# Designing an antibody Fv against a Vibrio ArsR/SmtB family transcription factor

Target sequence: LAAQAKALSHPARLRILHILHTLDTRGGCLNSDLVAELGLAQSTVSEHLRILKQAGFISAEPNPPKVCYRIQRDAFDQFNLGFSKLFD

Starting Fv, numbered sequentially along each chain: VH: EVQLVESGGGLVQPGGSLRLSCAASGFTLSSADIHWVRQAPGQGLEWVAYIITSINYKSYADSVKGRFTISADTSKNTAYLQMNSLRAEDTAVYYCARDRPYDYKRDGGPAMEYWGQGTLVTVSS VL: DIQMTQSPSSLSASVGDRVTITCRASQSDYFYVAWYQQKPGKAPKLLIYSDTTLASGVPSRFSGSRSGTDFTLTISSLQPEDFATYYCQQDDGYNMRLTFGQGTKVEIK

Predicted complex (target, then binder):
Amino acid sequence: LAAQAKALSHPARLRILHILHTLDTRGGCLNSDLVAELGLAQSTVSEHLRILKQAGFISAEPNPPKVCYRIQRDAFDQFNLGFSKLFD
Amino acid sequence: EVQLVESGGGLVQPGGSLRLSCAASGFTLSSADIHWVRQAPGQGLEWVAYIITSINYKSYADSVKGRFTISADTSKNTAYLQMNSLRAEDTAVYYCARDRPYDYKRDGGPAMEYWGQGTLVTVSS
Amino acid sequence: DIQMTQSPSSLSASVGDRVTITCRASQSDYFYVAWYQQKPGKAPKLLIYSDTTLASGVPSRFSGSRSGTDFTLTISSLQPEDFATYYCQQDDGYNMRLTFGQGTKVEIK
């Protein structure tokens, strides 16, 4: 829970998750070509994606020559449930 | 009732620019996804661009990427297509369309539920 | 981009006939297809979305189906008002890019 909360504690990572969630509801995924539209250097975006992936919130699916990023909804649902239970 | 009204079409020389408008009524643009689709005379439909206004996410067909910019002004409830470096092959009727609503969880793919009447863009010397 | 091959390009049929229009995607990824009807001088009208879901107000004689990369629009009993051009549309699964098929013109005898 705490490691997951740390992964979420950055505006860019919340923005990435919002984009991935929204694309997923429309049947799409984020690939590397669209990461530059966040207004950050590619290396900075790649580090944010690595942090989110290591926390289990996103997956990276190979689709050469590109990578498709998707939100892991089960991980979010589990985090939300665990976090809300702190206040039961 | 949901309505979309395109405007701004006209005759322009190659290399020129135009801005198309899509005035929305009957719904709030800030919660909508908007497409532009074009149809050259006597030809089929070609998808051009898409904006998810709630997150300002934009997508373009390869044929227009780098030349066209989709945008939305929620204070005017209007979407725009800025078309630069126009070419003869950009000649078409341009439609704006509203995508269908979506659920929280993955809900399937895009579908353009409401369409405007279209505006003609002619690119000719 | 994923290419859509729509067939036939045109057909003629009588009122009451069963009409089948097919779109084939070039890849077997997870894509959703929508179907549109367009009459001359009019904007397209949504018929089917998410492969098989009938849009609001669309007659039940229209149906959609999927088998692998083959997507089919069926009109079970053609009516005079079904004279139109039909388009399939899919997303490529990335960044919400869309592609239309080239269209199928249905002529009523």

All structures and binding outcomes here are computed predictions, not measurements.

## The VH loops and target R26

Q: What does VH S54->R + Y57->L + P101->D + Y104->H do to the starting design?

A: It is predicted to boost binding and becomes the parent, the design that later swaps build on. VH L57 rests against target L38, whereas the tyrosine lay on L23 and L34. VH H104 keeps a backbone hydrogen bond to target R73 and adds one to H21. VH R54 meets target T22, though near the like-charged R26, and VH D101 makes no lasting contact. VL N95 loses its hydrogen bond to target N31. No single swap can take the credit.

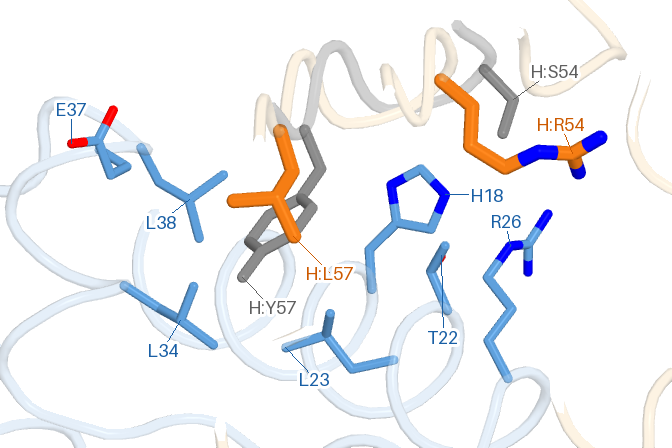
VH Y57->L and S54->R near target T22, R26, L34 and L38, with old side chains gray, new ones orange and target residues blue. These views use one predicted model apiece and draw its polar contacts as dashes; the text counts only contacts that most of the models share.

Q: How does VH I52->E + R54->E fare?

A: It badly underperforms in silico, so the parent stays. VH I52 and R54 had leaned on target R26 and T22, respectively. Glutamates might seem natural partners for an arginine, but this design cannot be placed reliably on the target, leaving no new contacts to interpret.

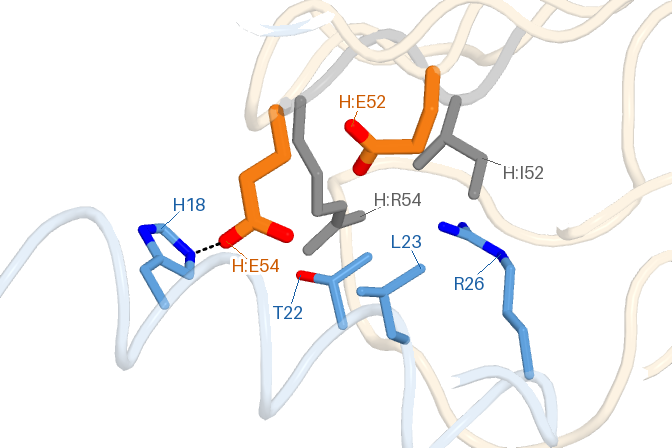
VH R54->E and I52->E near target T22 and R26.

Q: What about VH D33->W + R54->T + Y102->S + VL M96->Y?

A: These swaps are expected to reduce affinity and are dropped. VH W33 still touches target R26 but cannot form aspartate's salt bridge, and VH T54 only grazes the target. VH S102 and VL Y96 gain hydrogen bonds to the target backbone, which apparently fail to offset the lost bridge and the lost bond between VL G93 and target C29.

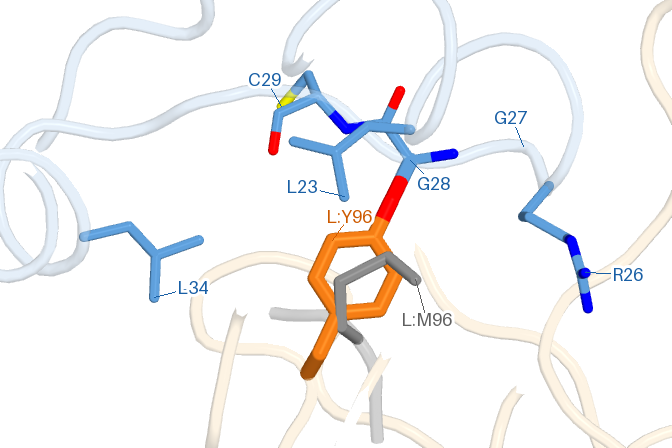
VL M96->Y near target L23, C29 and L34.

Q: What follows from VH D33->E + VL N95->F?

A: Binding is predicted to diminish, and the parent stands. VH E33 preserves the salt bridge to target R26, and VL F95 settles against that same arginine. VL Y94 trades its backbone hydrogen bond to target N31 for a hydrogen bond to N63. These contacts do not clearly explain the decline.

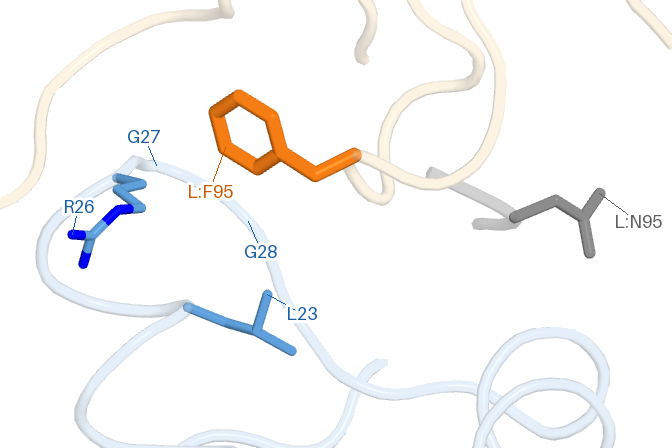
VL N95->F near target L23 and R26, with the old binder overlaid on the new pose.

## The rim and CDR-L3

Q: What happens with VL D29->I + D91->A?

A: The design outperforms the parent in silico and replaces it. Neither aspartate had a stable contact. VL I29 now brushes target N63, VL A91 remains out of contact, and VL Y32 comes to rest on target G27. Removing the charges may help the VL loops settle.

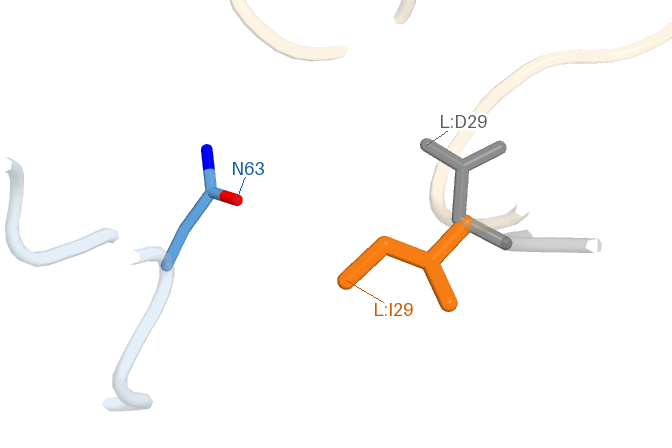
VL D29->I beside target N63.

Q: How does VH R54->S + D103->K compare?

A: The pair is expected to enhance affinity and is carried forward. VH S54 only skims target H18 and T22, but no longer puts a positive charge near R26. VH 103 stays marginal, while VH D107 gains contact with target T25. Reduced repulsion could contribute, though its effect is not isolated.

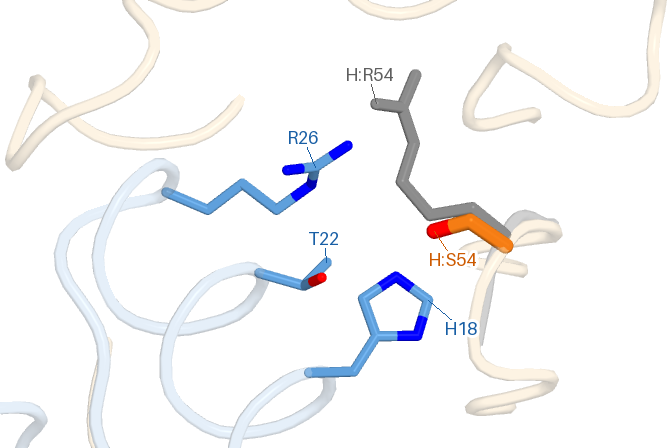
VH R54->S near target H18, T22 and R26.

Q: Where does VH D33->E + I52->L + Y102->F + VL G93->R lead?

A: Predicted binding diminishes sharply, so none is kept. The conservative VH swaps all retain contact with target R26. VL R93 gains a salt bridge to target E61, but approaches the positive R70 and gives up glycine's backbone bond to C29. It also binds the backbone of target G27, which VH R106 releases, suggesting that the two arginines compete.

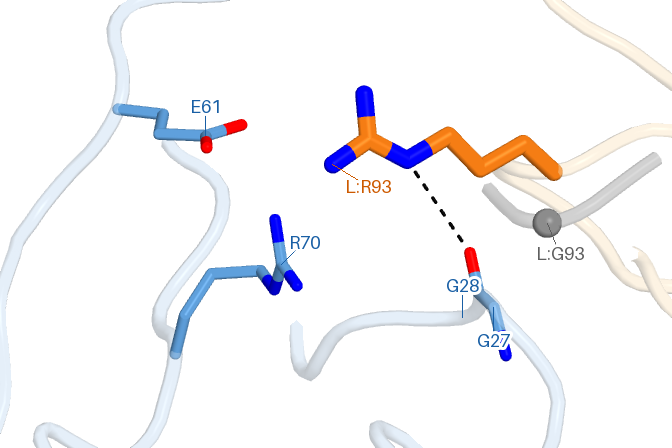
VL G93->R among target G27, G28, E61 and R70.

Q: What comes of VH Y50->L + K103->E + VL Y94->S?

A: This set is predicted to boost binding and gives the new parent. VL S94 keeps the backbone hydrogen bond to target N31 while shedding tyrosine's contacts with C29, N63 and C68. VH L50 loses a faint touch on target R26, and VH E103, like the lysine, merely brushes T25. The contacts leave the gain unexplained.

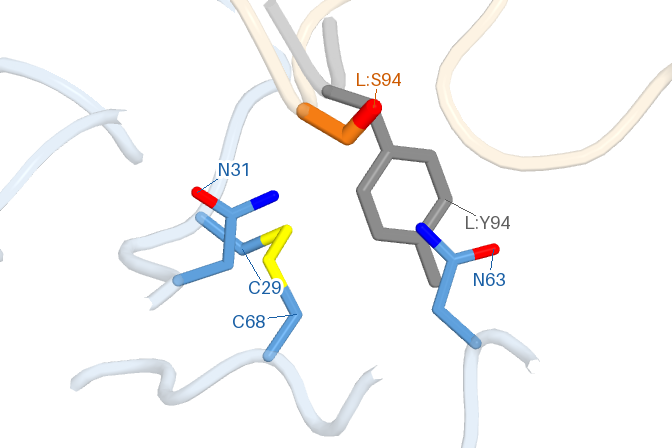
VL Y94->S near target C29, N31, N63 and C68.

## CDR-H3 and target D24 to G28

Q: What is the effect of VH I55->V + N56->Y + R106->L?

A: Affinity is expected to fall steeply, and the parent is retained. VH R106 had formed a salt bridge with target D24 and hydrogen bonds to the backbone of G27 and G28. Leucine can do neither, which is probably a major cost. VH V55 still meets target H18, I19 and T22, while VH Y56 loses a slight contact with L38.

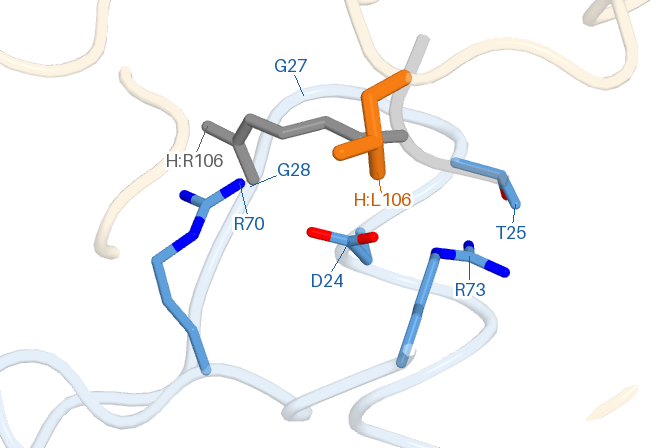
VH R106->L near target D24, G27, G28 and R70.

Q: And VH R106->K + VL M96->L?

A: It underperforms by a wide margin in silico and is set aside. VL L96 contacts target L23 as methionine did. VH K106 loses the salt bridge and backbone bonds, yet remains near the positive target R70. The site seems to need more than charge: arginine's broad guanidinium group can donate hydrogen bonds to several partners at once.

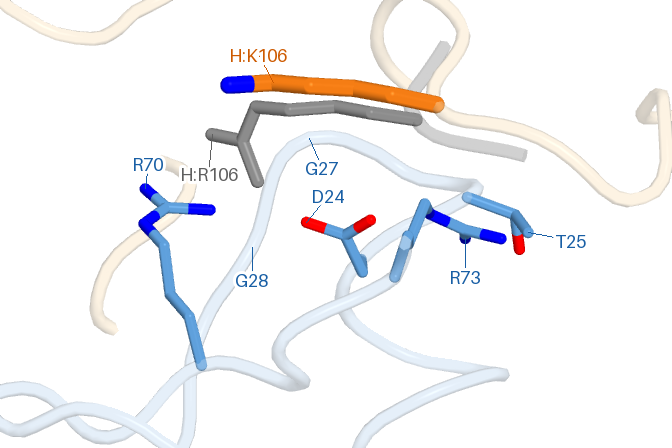
VH R106->K near target D24, G27, G28 and R70.

Q: How does VH I55->V + G108->Y + P110->I perform?

A: It is predicted to diminish binding greatly, leaving the parent in place. VH V55 keeps its neighbors and VH I110 presses on target R26. VH Y108 touches target T25 but forfeits glycine's backbone bond to G27, and VH R106 loses its bridge to target D24. Bulkier residues may distort the loop.

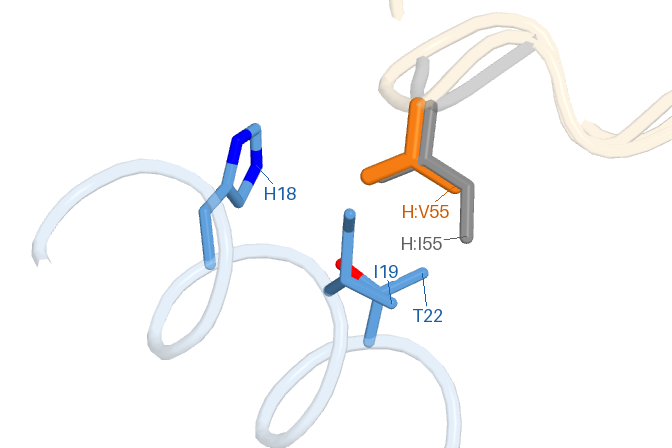
VH I55->V against target H18, I19 and T22.

Q: What does VH I52->F + G109->S + VL I29->V + G93->P bring?

A: A large reduction in affinity is expected, so the swaps are discarded. VH F52 reaches target L23 as well as R26, VL P93 keeps the backbone bond to target C29, and the other swapped residues touch little or nothing. The damage may be indirect, since VH R106 loses its close fit with target D24 and its bond to G27.

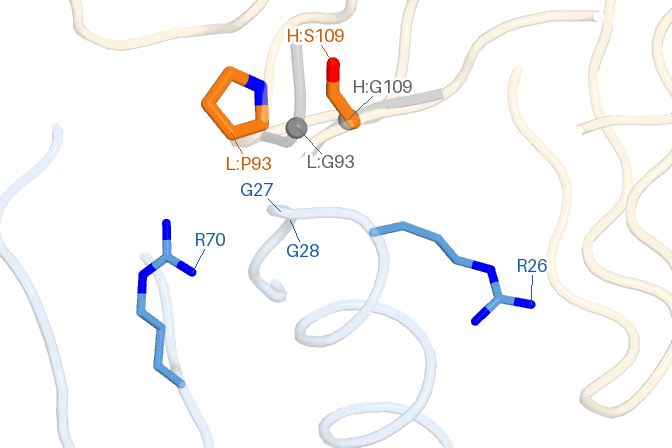
VL G93->P and VH G109->S near target R26, G27, G28 and R70.

## CDR-H2, CDR-L1 and their neighbors

Q: What results from VH L57->Y + VL I29->S + Y30->G?

A: The design underperforms in silico and is not adopted. VH Y57 adds target L23 to its contacts with L34 and L38, but neither new VL residue holds the target. VL Y30 had covered target C29 and N63 and hydrogen-bonded to E61, so removing its ring is a plausible cost. The salt bridge from VH K65 to target E37 also disappears.

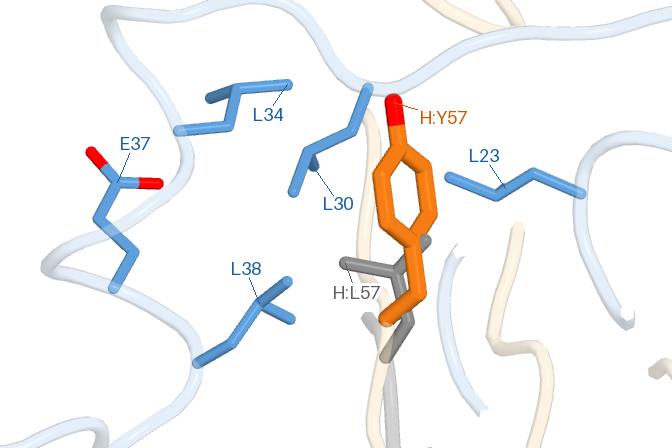
VH L57->Y near target L23, L34, E37 and L38.

Q: How about VH Y102->R + R106->K + VL F31->Y + M96->Y?

A: Binding is predicted to diminish severely, and the parent remains. VH K106 only grazes target T25, with arginine's network gone, and VH R102 keeps target R26 but loses T25. VL Y31 stays out of contact. VL Y96 gains target G28, L34 and a bond to the C29 backbone, apparently too little to compensate.

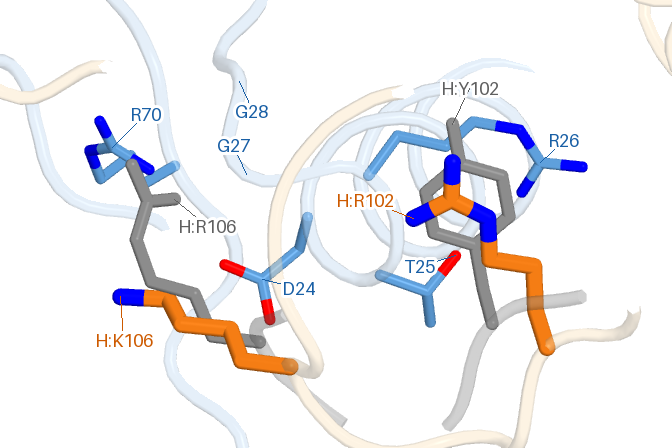
VH R106->K and Y102->R near target D24, T25, R26 and R70.

Q: What changes with VH I55->H + K105->S + D107->R?

A: These swaps are expected to reduce affinity substantially and are left behind. VH H55 adds a hydrogen bond to target T22, while VH S105 largely lets go of R73. VH R107 bridges to target D24, but sits near R70 and loses its backbone bonds to T25 and G27. The new polar contacts may come at the expense of the overall fit.

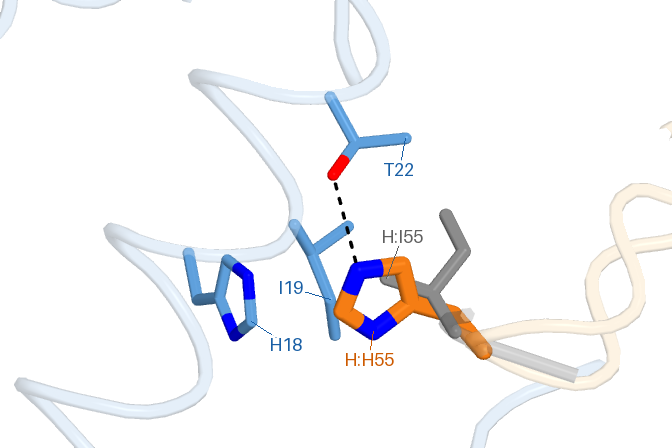
VH I55->H against target H18, I19 and T22.

Q: How does VH S54->R + P110->L turn out?

A: Predicted binding is essentially unchanged, so the parent is kept. VH R54 again lies on target T22 near the like-charged R26, and VH L110 contacts R26 more fully than proline did. VH D107 loses its backbone bond to target G27. Gains and losses may cancel.

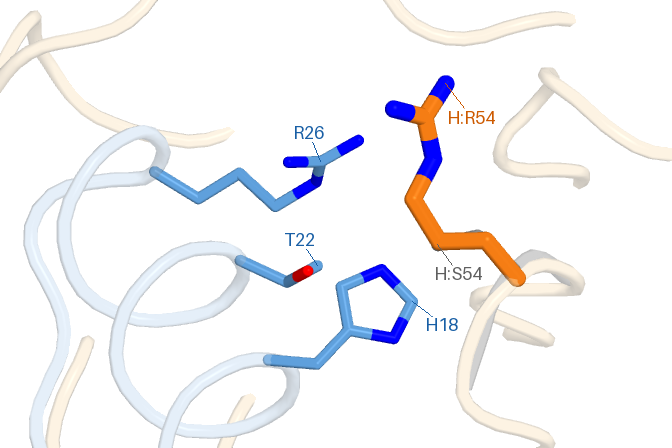
VH S54->R near target H18, T22 and R26.

Q: What does VH I52->A + VL Y32->F do?

A: It underperforms in silico and is not carried forward. VL F32 still rests on target G27 without the hydroxyl. VH A52 appears too short to reach target R26, the likelier cause.

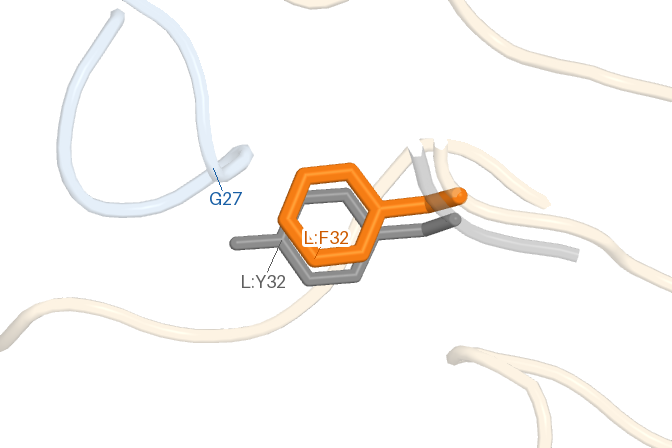
VL Y32->F beside target G27.

## The whole interface

The best design is the parent formed by VH Y50->L + K103->E + VL Y94->S, and it far outperforms the start in silico. Altogether it carries VH Y50->L + Y57->L + P101->D + D103->E + Y104->H and VL D29->I + D91->A + Y94->S.

Its sequence: VH: EVQLVESGGGLVQPGGSLRLSCAASGFTLSSADIHWVRQAPGQGLEWVALIITSINLKSYADSVKGRFTISADTSKNTAYLQMNSLRAEDTAVYYCARDRDYEHKRDGGPAMEYWGQGTLVTVSS VL: DIQMTQSPSSLSASVGDRVTITCRASQSIYFYVAWYQQKPGKAPKLLIYSDTTLASGVPSRFSGSRSGTDFTLTISSLQPEDFATYYCQQADGSNMRLTFGQGTKVEIK

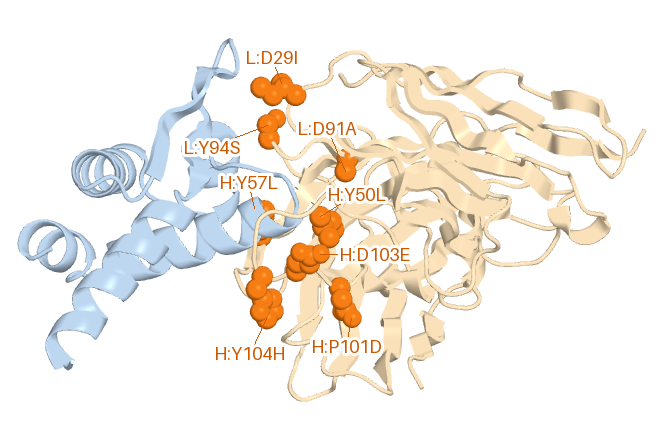
The final complex, with the target pale blue, the binder pale orange and side chains that differ from the start as orange spheres.

Because swaps always came in groups, each position's preference is an inference. The predictions favor arginine at VH 106 to engage target D24, G27 and G28, supported by backbone bonds from VH D107 and G108. Around target R26, they favor aspartate at VH 33 for the salt bridge, flanked by VH I52 and Y102.

The target's helical surface suits aliphatic side chains: VH I55 against target H18, I19 and T22, and VH L57 against L34 and L38. In VL, the favored arrangement has tyrosine at 30, glycine at 93 and serine at 94 along target C29 and N31, with methionine at 96 on target L23.

The predictions argue against replacing VH R106, even with lysine, shrinking or charging VH I52, or filling in the glycines at VH 108 and VL 93. An extra hydrogen bond or salt bridge seems a poor trade whenever it loosens CDR-H3's hold on the target backbone.